# Mutating an antibody Fv against a DUF86 domain-containing protein

The target was a DUF86 domain-containing protein from Hyphomicrobiales.

Target sequence: MADRTVFRLQDIVDSIDKIDTLLDGNRFDDLYRDDVQRAAFERFLEILSEASKHIPEDLKKEEPSVPWSQIRGIGNHLRHAYHRVDFEILWNTWENGELAELKSAVMRMLEKISS

Starting Fv, numbered sequentially along its heavy (H:) and light (L:) chains: VH: QVQLVQSGAEVKKPGASVKVSCKASGYTFLSARIHWVRQAPGQGLEWMGRISPFLLWTKYAPRLQDRVTMTRDTSTSTVYMELSSLRSEDTAVYYCARSIGRHTKGLDVWGQGTTVTVSS VL: DVVMTQSPLSLPVTLGQPASISCKSSQSLQKKDNDTLLNWFQQRPGQSPRRLIYKLSNRSSGVPDRFSGSGSGTDFTLKISRVEAEDVGVYYCMQTFQPPYTFGQGTRLEIK

Modelled complex:
């Protein structure tokens, strides 16, 4: 039986990579005005937030600097993200490098499990 | 206009704690990081750490990590820095400063500074 | 920790003349994308620091074009093409390449 934890960790990495591809080289205002691209960004954030809920607590304790509860909370923020301010906050989560920090942590967790 | 306004001067005894506030205005509070930098009298600048107010992702300078805590209150757009077990060498001006953007991690807007004096 | 070393620590300058401040890092500050995460700050007497230059050579908004930053590898320079009286203060380089972020010791610029 495949390790479902590995799939959850991979979903986080894949979602971040898709967000990088979607946002890199784009301007905030252009993405905000594009309903299709904005929906894709929000969907990838939702996938990574949902996947984080299913990571075993003992693995999360190995990366205690990661704000796991706040990452879970991204999904709740998305459900109420109708205003430009909400999109700006999510965009800057990417632009400030916080998703890259999460990817690095998840890659360390994947390496431990897969070796 | 982007602005960071800090709480007033404090005088403390050794062993006490101090909590300095930094109120942000003129930009989306949750979209940027807040850093703390201190400057002892006649000395240079020392980075203490930073907080990301949306995710509460903190990073502290290793020299201070056992004594410093950074928190925020989203309802007031305010970041707090608390330094415990104060010593005379903690006497300094404490600044908050904003950073935004992955590649512009320089501190683009600074608070006015808060003087903390630790004396017996 | 990345150590940042400034020289000179004291820089008396005649009004209208150029000034140059050196900053050296203990390791490269260049990221894979060619960005160099070296910043310059000015602190006038009695004031908070003010960012002059970010990412090696980009002037912050409102900073006069007589200020310029340059360098490569581990050697960086802040130049002031014509020093004015308002330029008196202490100048700091700062690396934001990796935590803990670190500053140079400062260079005090004075009018002689």
């Amino acid at each position: 039986m495949a390790d479902r934890t590995v799939f959850r960790l991979q979903d986080i990495v894949d979602s971040i990579d898709k967000i990088d591809t979607l946002l890199d080289g784009n301007r905030f205002d252009d993405l905000y005005r594009d309903d299709v691209q904005r929906a894709a960004f929000e969907r990838f954030l939702e996938i990574l937030s949902e996947a984080s809920k299913h990571i075993p607590e003992d693995l999360k304790k190995e990366e205690p600097s990661v704000p796991w509860s706040q990452i879970r909370g991204i999904g709740n923020h998305l459900r109420h993200a109708y205003h430009r301010v909400d999109f700006e906050i999510l965009w800057n989560t990417w632009e400030n490098g916080e998703l890259a920090e999460l990817k690095s942590a998840v890659m360390r967790m994947l390496e431990k499990i897969s070796s | 206009q982007v602005q960071l306004v800090q709480s007033g001067a404090e005088v403390k005894k050794p062993g006490a704690s101090v909590k300095v506030s930094c109120k942000a205005s003129g930009y989306t509070f949750l979209s940027a990081r807040i850093h703390w930098v201190r400057q002892a009298p006649g000395q240079g600048l020392e980075w203490m750490g930073r907080i990301s107010p949306f995710l509460l992702w903190t990073k502290y300078a290793p020299r201070l990590q056992d004594r410093v805590t950074m928190t925020r209150d989203t309802s007031t757009s305010t970041v707090y820095m608390e330094l415990s077990s104060l010593r005379s060498e903690d006497t300094a001006v404490y600044y908050c400063a904003r950073s935004i953007g992955r590649h512009t991690k320089g501190l683009d807007v600074w608070g006015q500074g808060t003087t903390v004096t630790v004396s017996s | 920790d990345v150590v940042m070393t400034q020289s000179p620590l004291s820089l008396p300058v005649t009004l209208g003349q150029p000034a140059s401040i050196s900053c050296k890092s203990s390791q490269s500050l260049q990221k894979k994308d060619n960005d160099t995460l070296l910043n310059w700050f000015q602190q006038r007497p009695g004031q908070s620091p003010r960012r002059l230059i970010y990412k090696l050579s980009n002037r912050s908004s409102g900073v006069p074009d007589r200020f310029s930053g340059s360098g490569s590898g581990t050697d960086f320079t802040l130049k002031i093409s014509r020093v004015e009286a308002e330029d008196v203060g202490v100048y700091y380089c700062m690396q934001t390449f990796q935590p803990p972020y670190t500053f140079g010791q400062g260079t005090r610029l004075e009018i002689k």

All structures and mutation effects were predicted by computation rather than measured.

## Trial 1

H:Ser31 to Gln was paired with H:Trp57 to Ile. The serine had touched target Glu88, Asn92 and Asn96, while the tryptophan had covered target Val66, Pro67, Glu98, Glu101 and Leu102. Predicted affinity fell sharply, and the antibody could not be placed reliably. Glutamine may have been too long, or isoleucine a poor substitute for a flat ring.

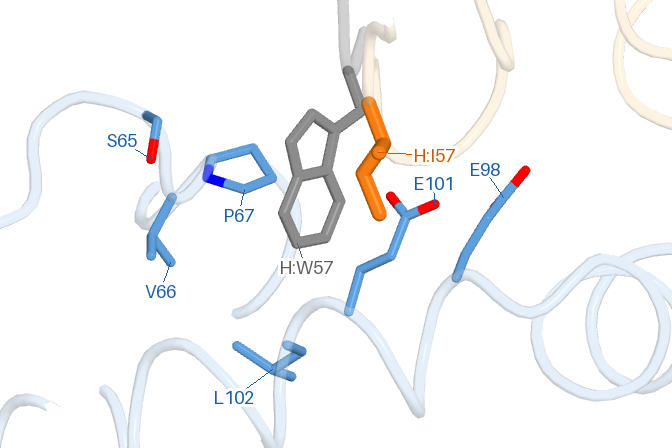
H:Trp57 to Ile, with the old side chain gray, the new one orange, and target residues including Pro67 and Leu102 blue. Only one of the repeated predictions is pictured each time, with dashes for its possible hydrogen bonds; the discussion ignores those that don't recur across predictions.

## Trial 2

H:Arg33 to Lys came with H:Arg102 to Ser. The first arginine had formed salt bridges with target Glu98 and Glu101; the second had lain against Trp94 and Glu95, hydrogen-bonding to the Trp94 backbone. The variant ranked far worse. Lysine contacted only Asn96, and serine kept a backbone bond to Glu95 but lost Trp94. Either shorter side chain could have been responsible.

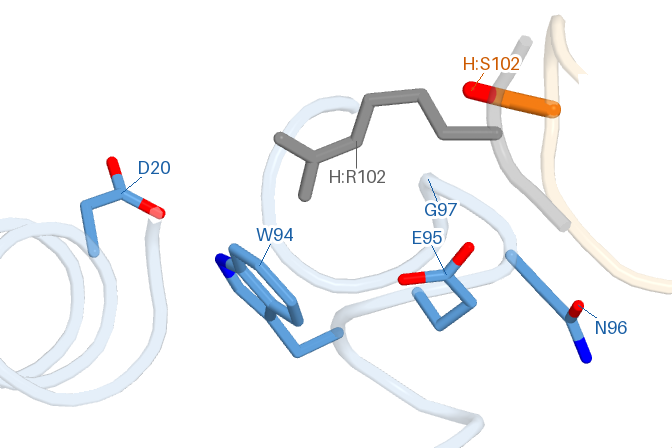
H:Arg102 to Ser, with target Trp94, Glu95 and Asn96.

## Trial 3

H:Leu30 to Val and H:Ile100 to Val trimmed residues resting on target Ile89 and Asn92, respectively. A large fall in predicted affinity followed, with no dependable model of the complex. Valine perhaps fell short of one or both surfaces.

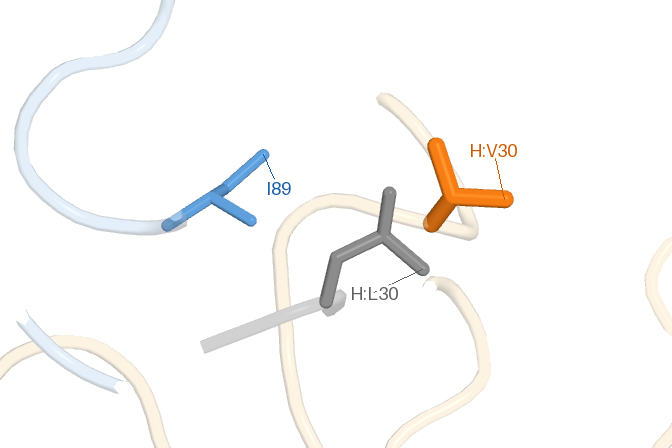
H:Leu30 to Val, with target Ile89.

## Trial 4

H:Trp57 to Phe replaced the ring that hydrogen-bonded to the target's Ser65 backbone, while L:Asp33 to Asn changed a residue without lasting target contact. The ranking was about the same, so the starting design remained the baseline. Phenylalanine lost the bond but covered the same patch, suggesting that packing mattered more.

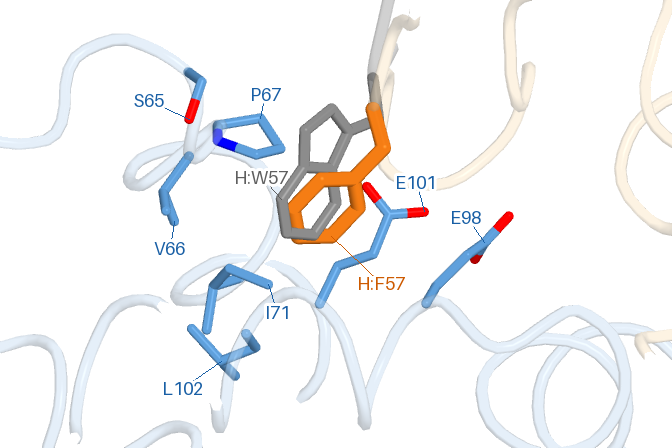
H:Trp57 to Phe, with target Ser65, Pro67 and Leu102.

## Trial 5

H:Trp57 to Phe, over target Pro67 and Leu102, was now combined with H:Thr58 to Ile, at a noncontacting position. Predicted affinity rose, and both mutations entered the baseline. Phenylalanine and H:Leu55 reached target Ile71, while H:Phe54 gained Thr93 and H:Thr28 gained Val85. H:Ile58 stayed off the target but may have adjusted the loop, since phenylalanine had brought no gain in its previous pairing.

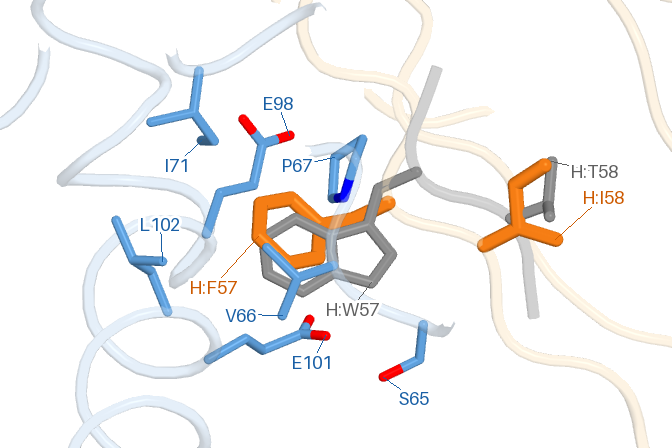
H:Trp57 to Phe and H:Thr58 to Ile, with target Pro67, Ile71 and Leu102.

## Trial 6

H:Ala32 to Gly altered a residue that grazed target Asn96, and H:Pro53 to Ala one with no consistent partner. This design ranked better and became the baseline. The contacts were essentially unchanged and did not explain the gain, though both mutations may have let their loops settle more freely.

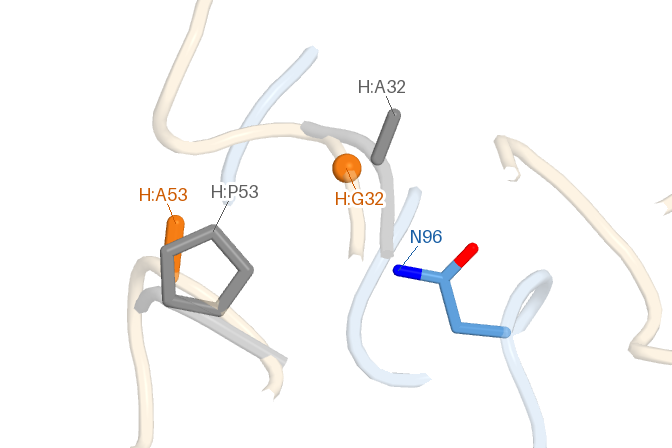
H:Ala32 to Gly and H:Pro53 to Ala, with target Asn96.

## Trial 7

H:Arg50 to His accompanied H:Phe57 to Thr. Arginine had paired with target Glu101, and phenylalanine had rested on Pro67, Ile71, Glu98 and Glu101. Predicted affinity fell. Histidine lost the salt bridge, although H:Arg33 took it up, and threonine touched only Glu98. Its hydrogen bond there probably could not replace the ring's broad packing.

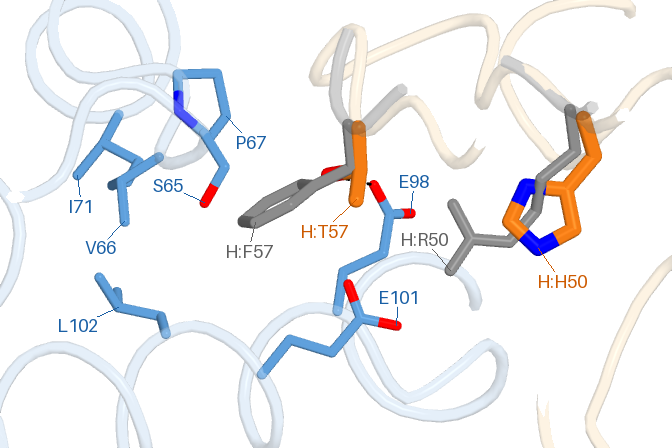
H:Phe57 to Thr and H:Arg50 to His, with target Pro67, Glu98 and Glu101.

## Trial 8

H:Ser31 to Lys and H:Gly32 to Asn changed neighbors near target Asn96; the serine had also touched Glu88 and Asn92. The pair ranked far worse. Lysine formed a salt bridge with Glu88 but lost Asn92 and the backbone bond to Asn96, and H:Thr28 stopped hydrogen-bonding to Glu88. Added bulk at either position may have displaced the loop.

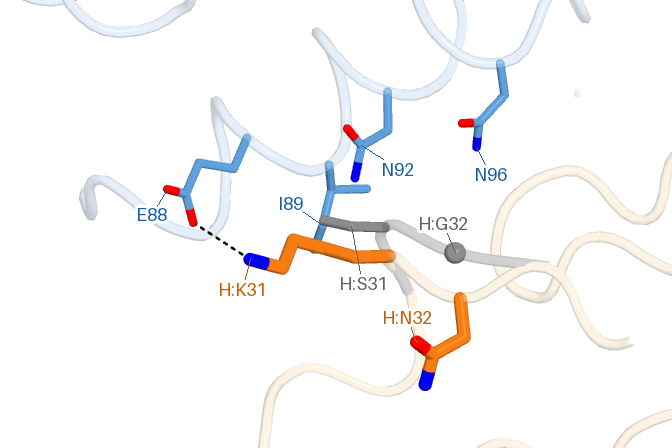
H:Ser31 to Lys and H:Gly32 to Asn, with target Glu88, Asn92 and Asn96.

## Trial 9

H:Thr28 to Asp was tried with H:Ser31 to Thr. Both old residues had contacted target Glu88, and H:Thr28 also Val85 and Ile89. Predicted affinity fell steeply. Aspartate retained only Val85, plausibly repelled by Glu88, while the backbone bond from position H:31 moved from Asn96 to Asn92.

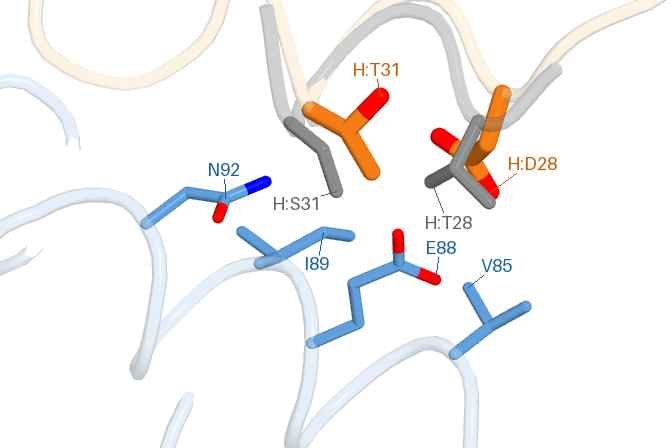
H:Ser31 to Thr and H:Thr28 to Asp, with target Val85, Glu88 and Asn92.

## Trial 10

H:Ser31 to Arg, beside target Glu88 and Asn92, was combined with H:Leu55 to Val, where leucine had met Gln70, Ile74 and Thr93. The result ranked far below the baseline, and its binding arrangement was uncertain. Arginine may have crowded its site, or valine left a gap.

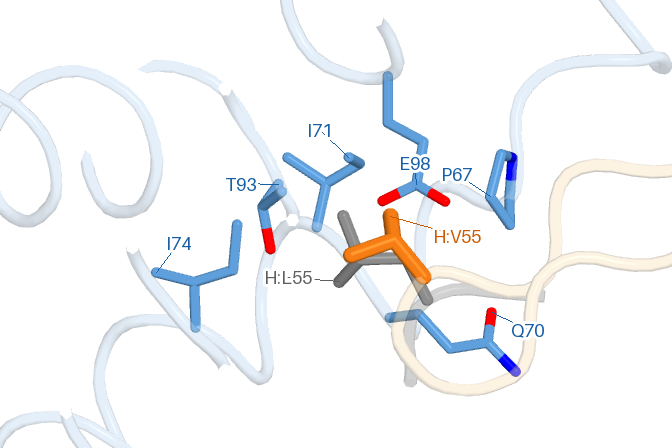
H:Leu55 to Val, with target Gln70, Ile74 and Thr93.

## Trial 11

H:Arg33 to Gln was paired with H:Phe54 to Tyr. In this baseline, arginine had contacted target Asn96, and phenylalanine had nestled among His77, Ile89, Leu90 and Thr93. Predicted affinity rose, and both mutations were carried forward. Tyrosine preserved the packing and added a hydrogen bond to His77; glutamine bonded to Glu98 as H:Ser52 ceased to. Either new bond could have contributed.

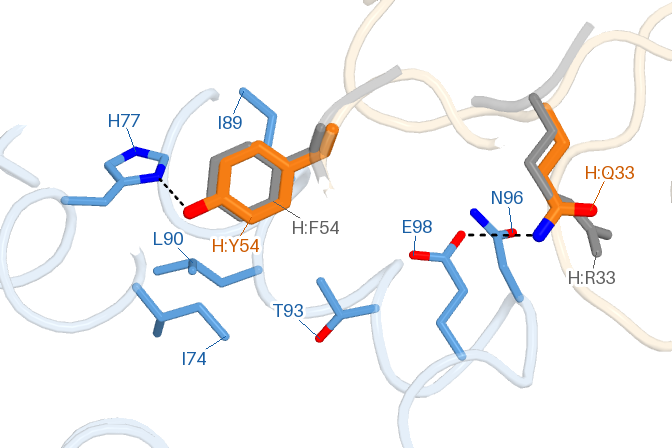
H:Phe54 to Tyr and H:Arg33 to Gln, with target His77, Asn96 and Glu98.

## Trial 12

H:Gln33 to Met replaced a hydrogen-bond partner of target Glu98, and H:Leu55 to Gly a side chain lying against Gln70, Ile71, Ile74 and Thr93. The design ranked much worse and yielded no trustworthy placement. Methionine's lack of a hydrogen-bond donor and glycine's lack of a side chain were both plausible causes.

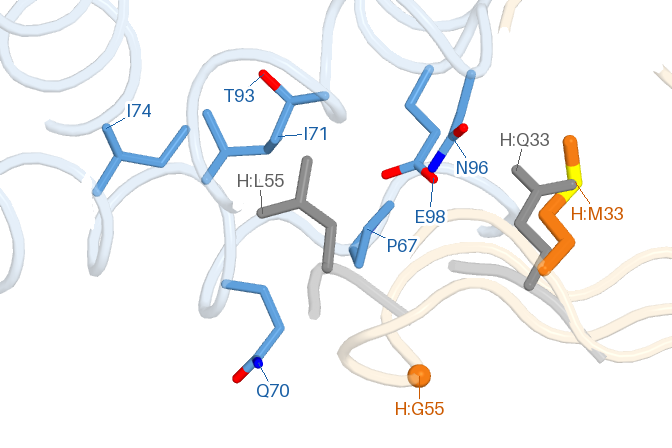
H:Leu55 to Gly and H:Gln33 to Met, overlaid on the baseline's pose, with target Ile71, Ile74 and Glu98.

## Trial 13

H:Leu30 to Trp enlarged a residue touching target Ile89, while H:Phe57 to Tyr added a hydroxyl to the ring beside Ile71 and Leu102. Predicted affinity fell a long way. Tryptophan still touched Ile89, but tyrosine bonded to the Glu98 backbone and left Ile71 and Leu102. The hydroxyl may have suited that nonpolar patch poorly, though tryptophan's bulk could also have mattered.

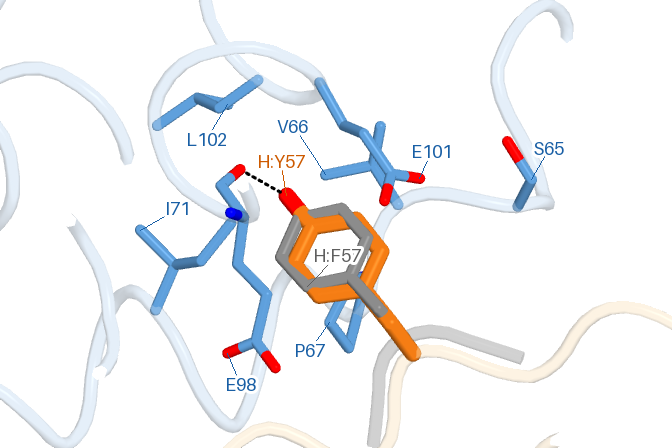
H:Phe57 to Tyr, with target Ile71, Glu98 and Leu102.

## Trial 14

H:Leu55 to His came with H:Arg102 to Phe. Leucine's partners had included target Ile71 and Ile74, and arginine had bonded to the Trp94 and Glu95 backbones. The variant ranked far worse, with a placement too uncertain to read contacts from. Histidine was perhaps too polar for the isoleucines, and phenylalanine lacked arginine's side-chain donors.

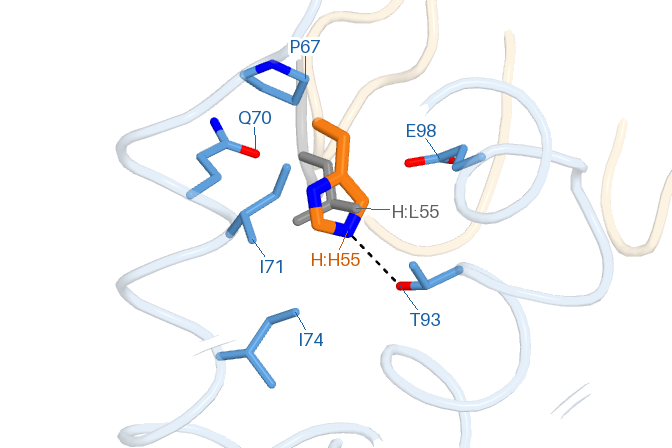
H:Leu55 to His, with target Gln70, Ile71 and Ile74.

## Trial 15

H:Thr28 to Lys changed a contact with target Val85, Glu88 and Ile89, and H:Arg102 to Thr one with Trp94 and Glu95. Predicted affinity fell. Lysine formed salt bridges with Asp86 and Glu88 but left Val85 and Ile89, while threonine lost Trp94. The new charge pairs apparently did not offset those losses.

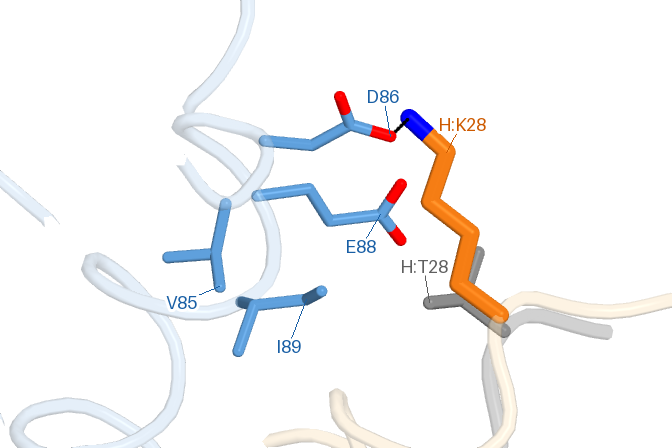
H:Thr28 to Lys, with target Val85, Asp86, Glu88 and Ile89.

## Trial 16

H:Thr28 to Gln was combined with H:Ser52 to Tyr. Threonine had hydrogen-bonded to target Glu88, and serine had sat against Glu98. This pair ranked far worse. Glutamine lost Glu88, and although tyrosine bonded to the Asn96 backbone, hydrogen bonds from H:Ser31, H:Gln33 and H:Tyr54 disappeared. The larger residues may have shifted their neighbors.

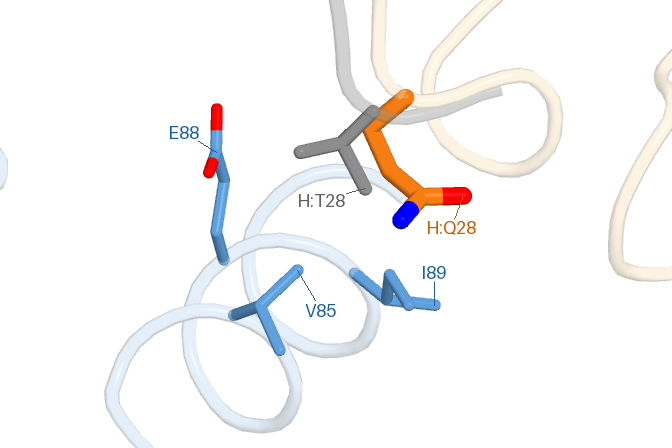
H:Thr28 to Gln, with target Val85, Glu88 and Ile89.

## The final design and what the predictions favored

The best design came from trial 11 and ranked far better than the start. It carried H:Ala32 to Gly, H:Arg33 to Gln, H:Pro53 to Ala, H:Phe54 to Tyr, H:Trp57 to Phe and H:Thr58 to Ile.

Final sequence: VH: QVQLVQSGAEVKKPGASVKVSCKASGYTFLSGQIHWVRQAPGQGLEWMGRISAYLLFIKYAPRLQDRVTMTRDTSTSTVYMELSSLRSEDTAVYYCARSIGRHTKGLDVWGQGTTVTVSS VL: DVVMTQSPLSLPVTLGQPASISCKSSQSLQKKDNDTLLNWFQQRPGQSPRRLIYKLSNRSSGVPDRFSGSGSGTDFTLKISRVEAEDVGVYYCMQTFQPPYTFGQGTRLEIK

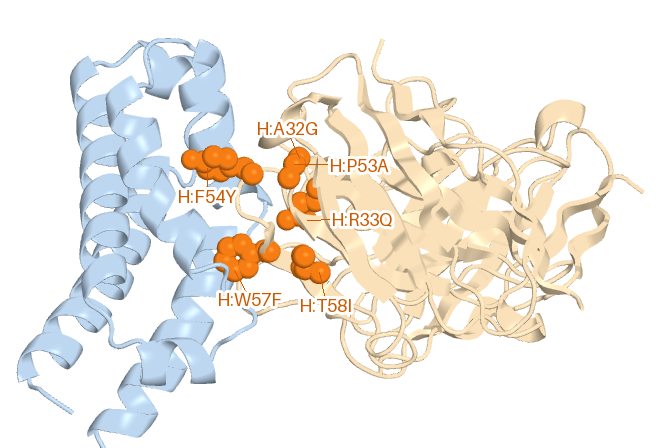
The final complex, with the target pale blue, the binder pale orange and the mutated side chains as orange spheres.

The heavy chain carried the modelled interface, and because mutations came in pairs, each position's preference remained an inference. The predictions favored a largely hydrophobic CDR-H2: H:Tyr54 packing on target Ile89 and Leu90 while bonding to His77, H:Leu55 against Ile71 and Ile74, and a nonpolar ring at H:57 over Pro67 and Leu102.

Around this core, they favored small polar H:Thr28 and H:Ser31 at target Glu88, H:Leu30 on Ile89, H:Gln33 bonding to Glu98, H:Arg50 paired with Glu101, and H:Arg102 reaching the Trp94 backbone. They disfavored designs that added bulk at H:31, H:32 or H:52, put shorter or more polar residues at H:55 or H:57, or gained salt bridges at the expense of existing packing and hydrogen bonds.